# Substitutions in a nanobody against a Dabb family protein

The target was a Dabb family protein from Oscillospiraceae: MIRHIVFWNLKEEAEGKTKEQNAAVIREGLEALVGKVDGLLMAEVRRNFNPGGMDLCLVSEFESKEALNAYQTNPLHVKVKEFVHKVVTDRAVTDCEL

The starting nanobody, numbered sequentially along its chain, was: QVQLVETGGGLVQAGGSLRLSCAASGSTSSIFIMGWFRQAPGKEREFVATIYLVSGTTYYADSVKGRFTISRDNGKNMVYLQMHSLKPEDTAIYYCAAYARRAGLTRGATKYWGQGTQVTVSS

This is the structural model for those sequences.
């Protein structure tokens, strides 16, 4: 079982929307992948409330390393990722075994 | 433990219809998503349709939109896939999936699969 954690900073405005609106779009897009992307068991996207951290956090779980690898190229995920790339400024990621 | 049993597969001519059923049994109270995947020979298993049991929200793969409908029985852990306007490219083993919430400190789901039911669409 794999935990995939991603942090982002978001642009203040992008795609005709505010940071908060774009965070909601990312949350909805990524959380809806559960039940669509095989091997994705959990996805939760949450906004940081502290001024000292990154803006947005994804916590997700995958059945295996193979499932995580397949996710990277899954068309449903790629479509969400294309939007993410338009609205983010920074990314950090960690992948660990459970 | 959750057990899933699919029924309703078979052979049908192109343009025809089938209705797949999936019954969940066992520890079903934590199930929050049910859906259908399919696997054609030599291909990876692909998403077909899903239903979020709390909200009732449904999602479909682009290849089946307008032809397939996922639904559930009210108050039961059963889902259906009504398939219309079937094409030879819909030929696959159809698997029911259920996602149940895990208890404890670790968040996430346990995923359960049915045994699969064959759908064959002849031209």
């Amino acid at each position: 079982m794999i935990r995939h954690i991603v942090f982002w900073n978001l642009k203040e405005e992008a795609e005709g929307k505010t940071k908060e609106q774009n965070a909601a779009v990312i949350r909805e897009g990524l959380e809806a992948l559960v039940g669509k992307v095989d091997g994705l068991l959990m996805a939760e996207v949450r906004r940081n409330f502290n001024p000292g951290g990154m803006d947005l956090c994804l916590v997700s779980e995958f059945e295996s390393k193979e499932a995580l690898n397949a996710y990277q190229t899954n068309p449903l995920h790629v479509k969400v990722k294309e939007f993410v790339h338009k609205v983010v400024t920074d990314r950090a990621v960690t992948d660990c075994e459970l | 433990q959750v057990q899933l049993v699919e029924t309703g597969g078979g052979l049908v001519q192109a343009g025809g219809s089938l209705r797949l059923s999936c019954a969940a049994s066992g520890s079903t109270s934590s199930i929050f998503i049910m859906g259908w995947f399919r696997q054609a020979p030599g291909k990876e298993r692909e998403f077909v349709a899903t239903i979020y049991l709390v909200s009732g929200t449904t999602y479909y793969a682009d290849s089946v939109k307008g032809r397939f409908t996922i639904s559930r029985d009210n108050g039961k852990n059963m889902v259906y896939l009504q398939m219309h306007s079937l094409k030879p490219e819909d030929t696959a083993i159809y698997y029911c999936a259920a996602y149940a919430r895990r208890a404890g400190l670790t968040r996430g789901a346990t995923k359960y699969w049915g045994q699969g039911t064959q759908v064959t669409v002849s031209s």

All structures and effects on binding described here were inferred by computation, and none was measured.

## K111D

The CDR3 substitution K111D lowered predicted affinity relative to the starting design. K111 had formed salt bridges with target D38 and E63, and the mutant could not be placed reliably on the target. Facing these acidic residues with another carboxylate probably turned attraction into repulsion, with nothing in this design to compensate.

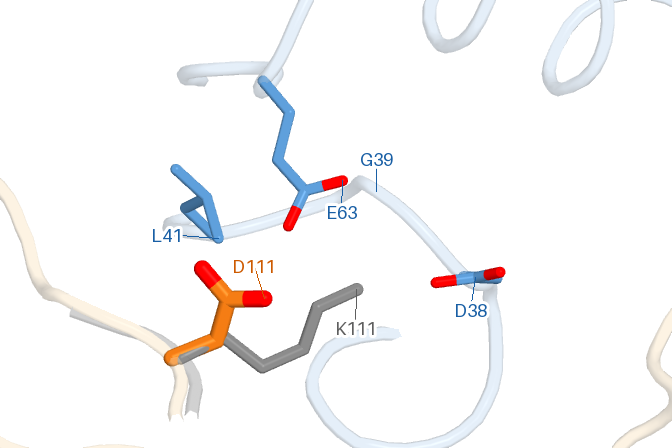
K111D overlaid on the earlier pose near target D38, L41 and E63, with the old side chain gray, the new one orange and target residues blue. Here and below, any dashes link polar atoms that lie close in one sampled model; a bond that most other predictions lack is treated as absent in the text.

## Y99W

Y99W, in CDR3, left predicted affinity about the same and was not kept. Tyrosine had rested against target V34 and G35, whereas tryptophan met G35 and hydrogen-bonded to the backbone of target L40. Binder T50 gained contact with G35, but binder A109 lost its backbone hydrogen bond to target L41, so gains and losses may have cancelled.

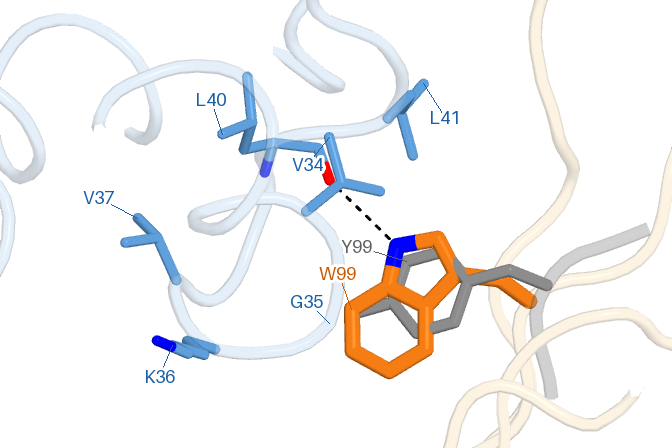
Y99W beside target V34, G35, L40 and L41.

## G108L

The G108L mutant was inferior by the score. This CDR3 glycine had only grazed target L41, M42 and E61, and leucine left the binding mode uncertain. The loop may have lacked room for a side chain or needed glycine's conformational freedom.

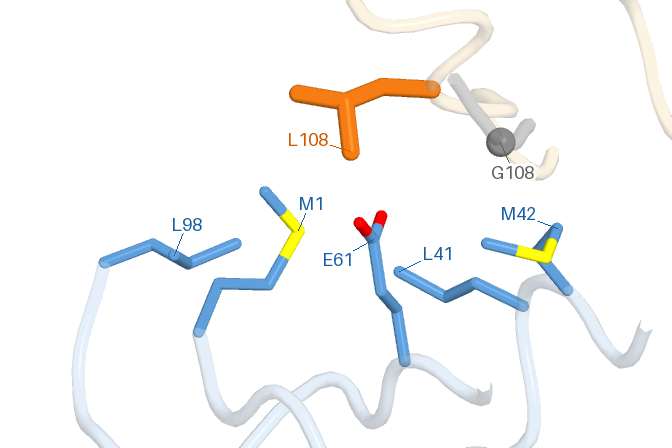
G108L with target L41, M42 and E61.

## Y59D, Y99F and R107S

Together, Y59D in CDR2 and Y99F and R107S in CDR3 gave lower predicted affinity. The original residues had lain against target K36, the V34–G35 segment and E44, respectively. No dependable complex emerged, and the loss could not be assigned to any one substitution.

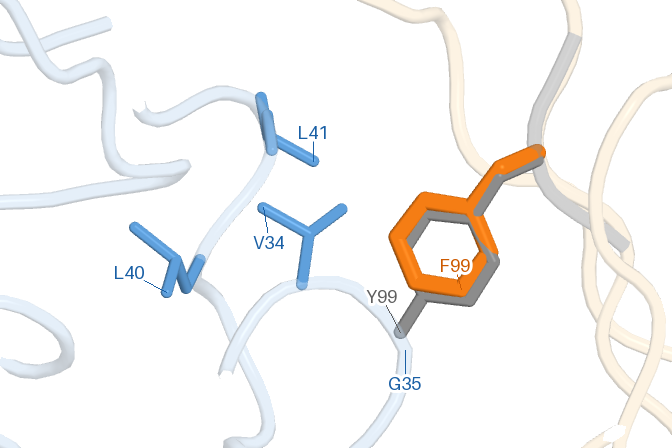
Y99F near target V34, G35, L40 and L41.

## T50D, Y99F and G108T

Combining T50D, Y99F and G108T produced a mutant inferior by the score. T50, in CDR2, had contacted target K36, while Y99 had covered target V34 and G35 and G108 had brushed the patch around target L41. The mutant's placement was uncertain, leaving the individual effects unresolved.

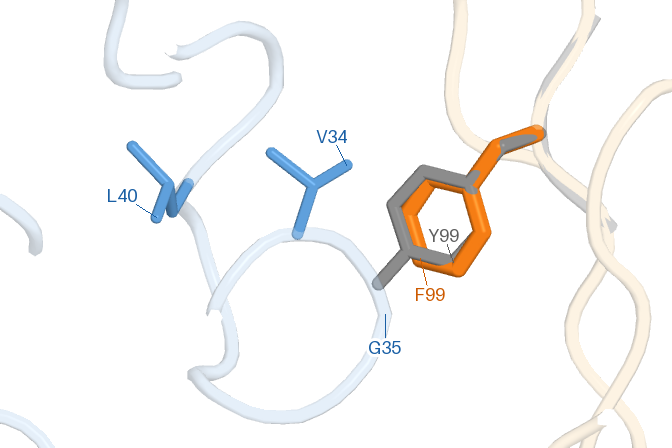
Y99F overlaid on the earlier pose beside target V34, G35 and L40.

## Y52R

Y52R, in CDR2, raised predicted affinity, and this mutant became the best design so far. Tyrosine had hydrogen-bonded to the backbone of target V34. Arginine kept that link and also reached the backbone of target helix residues E31 and A32. Its long side chain, rich in hydrogen-bond donors, plausibly suited the carbonyls exposed where the helix gave way to a loop.

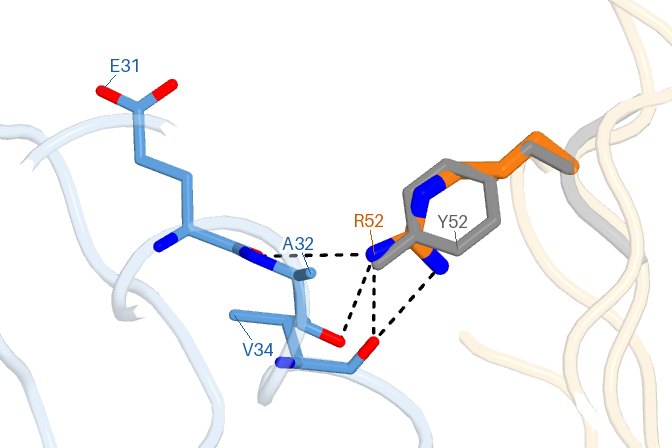
Y52R with target E31, A32 and V34.

## Y99F

Made alone on the Y52R design, Y99F was far inferior by the score. Y99 had packed against target G35, and removing just its hydroxyl left no convincing binding mode. The polar group therefore appeared important, although the contacts did not show why.

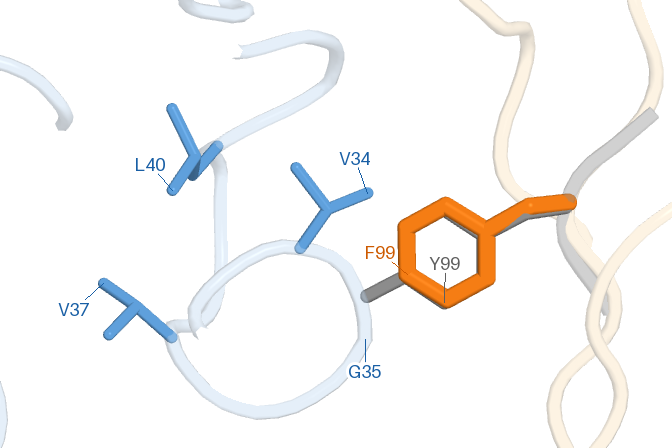
Y99F beside target V34, G35, V37 and L40.

## A109Y

Predicted affinity was much lower with A109Y in CDR3. In the Y52R design, alanine had made only slight contact with target L41, and the mutant had no well-defined placement. A bulky ring may have kept the loop from approaching that target strand.

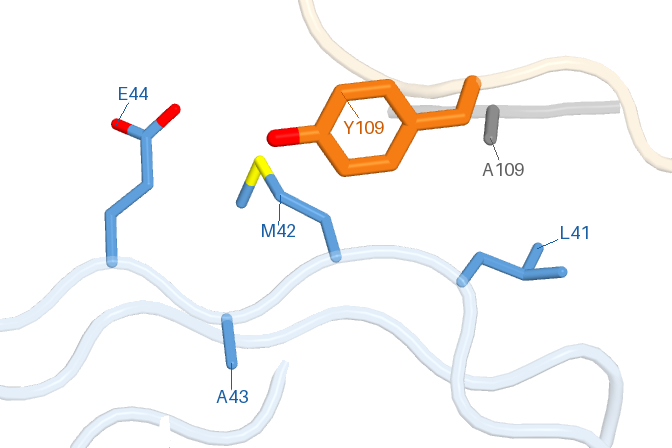
A109Y alongside target L41, M42, A43 and E44.

## T50N

T50N was superior by the score and joined Y52R in the best design so far. Threonine had simply rested against target G35, whereas asparagine hydrogen-bonded to its backbone. Glycine leaves the main chain accessible, and a slightly longer polar side chain from CDR2 seemed well suited to reach it.

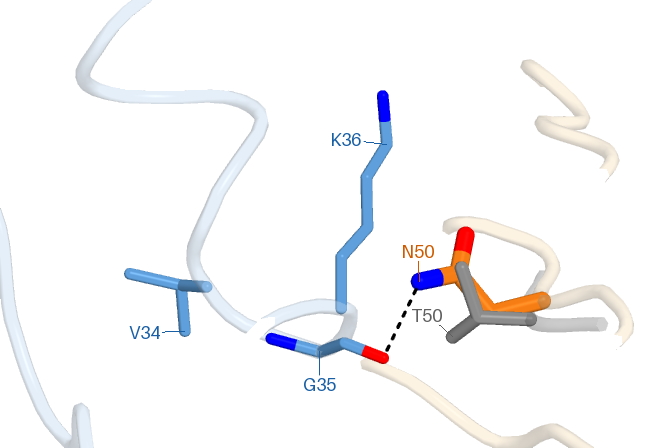
T50N next to target V34, G35 and K36.

## S30G

The CDR1 substitution S30G made no appreciable difference to predicted affinity and was set aside. Neither serine nor glycine touched the target consistently, as expected of a position outside the interface.

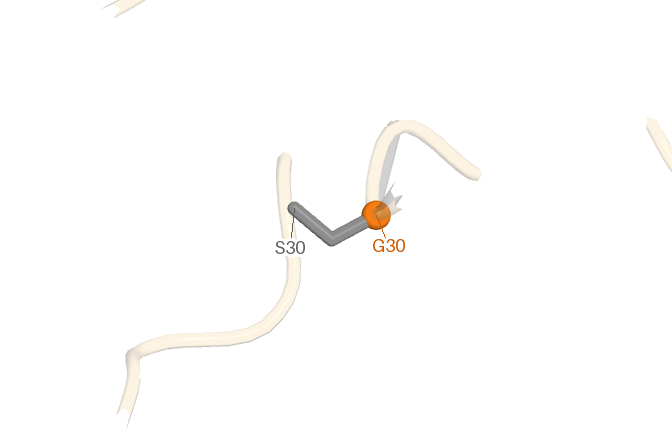
S30G, with no target residue close enough to draw.

## I33S, A109F and K111R

A mutant carrying I33S, A109F and K111R proved far inferior by the score. I33, in CDR1, had packed against target V34 and G35, A109 had shared a backbone hydrogen bond with target L41, and K111 had paired with target D38 and E63. No reliable complex was obtained. The A109Y result made phenylalanine a suspect, but its effect was not isolated.

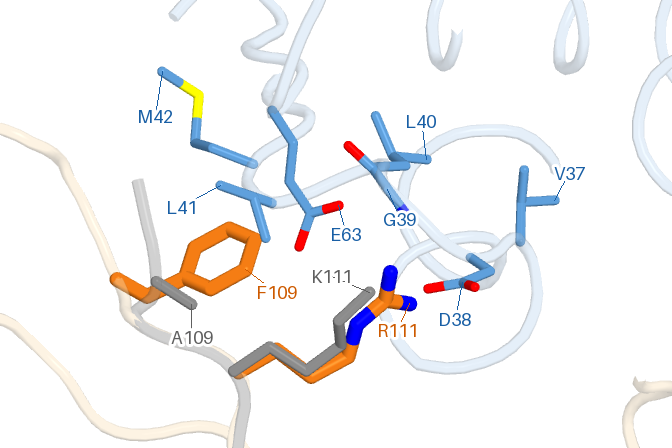
A109F and K111R overlaid on the earlier pose near target D38, L41, M42 and E63.

## N50H, R107Y and K111R

Predicted affinity fell sharply when N50H, R107Y and K111R were combined. Beforehand, N50 had bonded to the backbone of target G35, R107 had leaned on target M42, and K111 had formed salt bridges with target D38 and E63. The mutant could not be positioned with confidence, and disturbing any of these contacts might have been responsible.

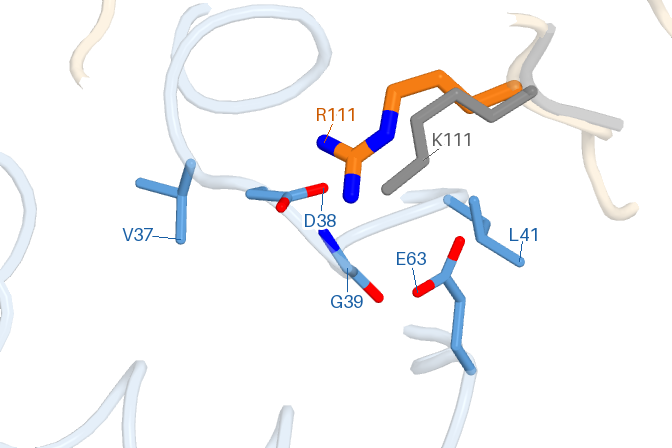
K111R overlaid on the earlier pose beside target D38, L41 and E63.

## Y99N

Y99N gave much lower predicted affinity. It removed the ring that had lain against target G35, and the binding mode became uncertain. Since tryptophan had been tolerated and phenylalanine had not, albeit in earlier backgrounds, the position seemed to need both aromatic bulk and a polar group.

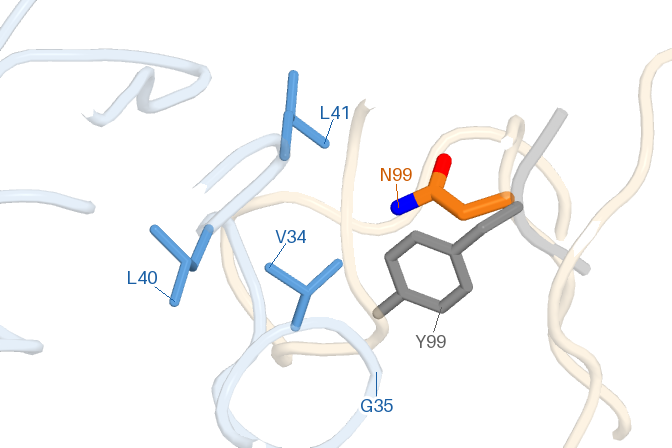
Y99N overlaid on the earlier pose near target V34, G35, L40 and L41.

## T58P

By the score, T58P was level with the best design so far, and it was not retained. This CDR2 position had no persistent target contact before or after, and it apparently accommodated proline's restricted backbone.

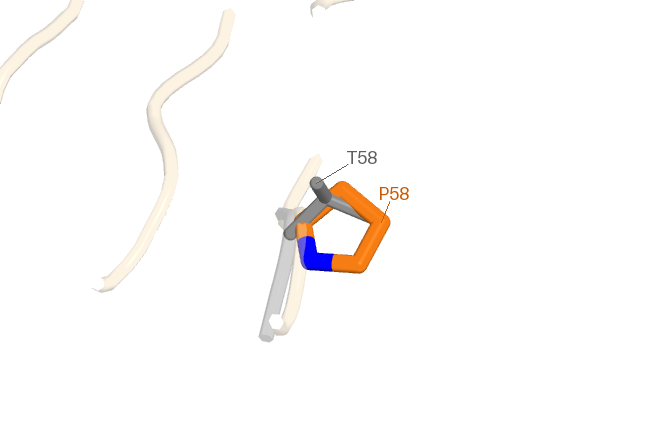
T58P, with no target residue near enough to be shown.

## Y59D, T106R and K111D

With Y59D, T106R and K111D together, predicted affinity was higher, and all three were carried forward. Y59 had packed against target A32 and K36, whereas aspartate stayed against K36 and added a salt bridge to it. In CDR3, T106 had skimmed target E61, and R106 found no steady partner. D111 packed against target L41 but exchanged lysine's salt bridges for like-charge proximity to target D38 and E63.

Elsewhere, binder framework residues engaged target D38, F37 by packing and R45 through a salt bridge. Binder I33 lost target V34, binder R52 lost its bonds to target E31 and A32, and binder R107 came near the like-charged target R46. The new salt bridges may have outweighed these costs, which would explain why K111D was unfavorable alone yet acceptable here. No single substitution could be credited.

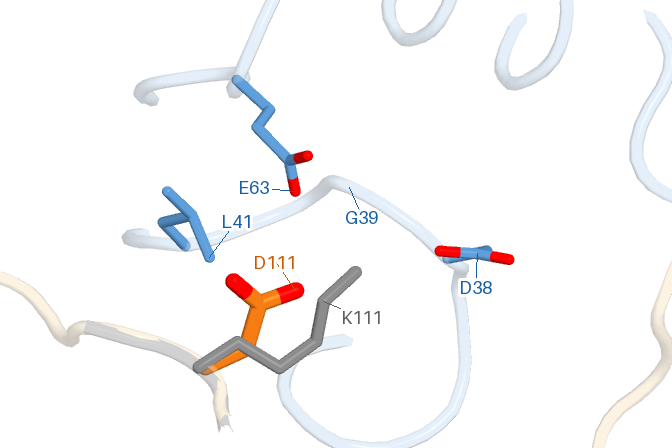
K111D with target D38, G39, L41 and E63.

## D59L, Y99F and A109G

The combination of D59L, Y99F and A109G was far inferior by the score. It removed the charge paired with target K36, altered the ring lying on target G35, and probably loosened the backbone bonded to target L41. No trustworthy placement resulted. Y99F had been damaging alone, although the other substitutions may have contributed.

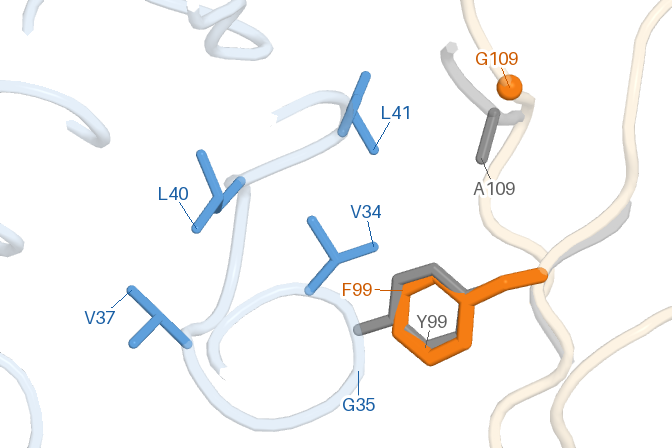
Y99F and A109G overlaid on the earlier pose beside target V34, G35, L40 and L41.

## R107P

Predicted affinity was essentially unchanged by R107P, so arginine was kept. R107 had packed against target E44 and formed a salt bridge with it, while lying close to the positive target R46. Proline contacted target M42 instead. Losing an attraction and a repulsion together may have balanced out.

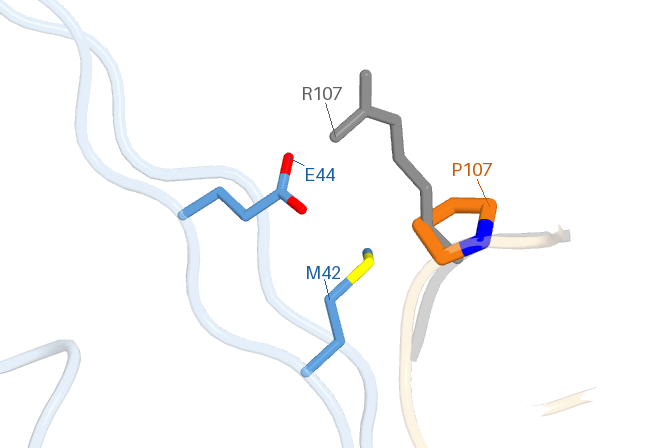
R107P near target M42 and E44.

## I33F

I33F resulted in much lower predicted affinity. Isoleucine had sat against target G35, and the mutant lacked a credible bound arrangement. The larger, rigid ring probably did not fit between CDR1 and the target loop.

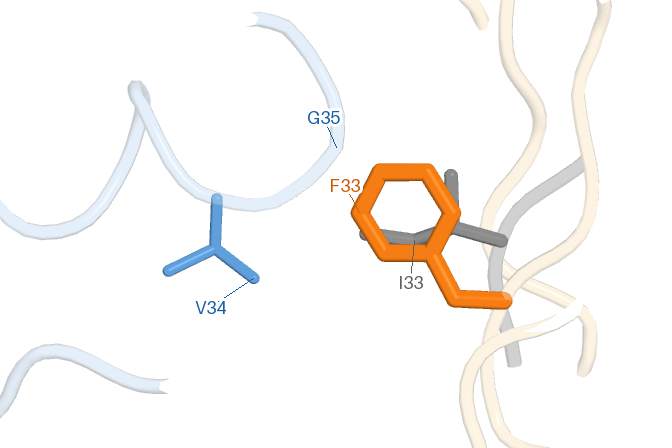
I33F next to target V34 and G35.

## G108F

By the score, G108F was far inferior. Glycine had lightly touched target L41 and M42, and phenylalanine left the complex poorly defined. As with leucine, the result suggested a tight space or a loop shape that depended on glycine.

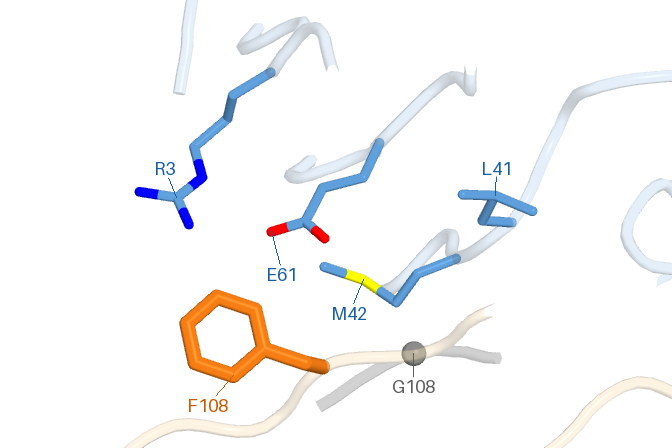
G108F with target R3, L41, M42 and E61.

## The final design and what the predictions favored

The best design overall carried T50N, Y52R, Y59D, T106R and K111D. It was far superior to the start by the score, and its interface was modelled with confidence.

Its sequence was: QVQLVETGGGLVQAGGSLRLSCAASGSTSSIFIMGWFRQAPGKEREFVANIRLVSGTTDYADSVKGRFTISRDNGKNMVYLQMHSLKPEDTAIYYCAAYARRAGLRRGATDYWGQGTQVTVSS

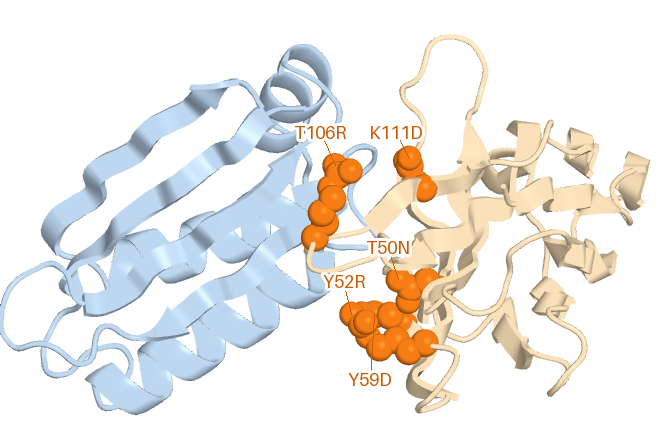
The whole final complex, with the target pale blue, the binder pale orange and side chains differing from the start as orange spheres.

The predictions favored a binder that gripped the target loop from V34 to D38. Target G35 was met by isoleucine at binder position 33, a hydrogen-bonding asparagine at 50 and a polar aromatic at 99. Target K36 was met by framework F37 and F47 and an acidic residue at 59, while binder R45 paired with target D38. Arginine at 52 helped when introduced, although its backbone bonds were absent from the final interface.

Along the target strands, the predictions favored small CDR3 residues, with glycine at 108 and alanine at 109, whose backbone bonded to target L41. Binder R102 paired with target E61 but was never varied. Binder positions 30, 58 and 107 tolerated the single substitutions tried. The changes to avoid were added bulk at 33, 108 or 109, loss of the ring or polar group at 99, and charge reversal at 111 without compensating contacts.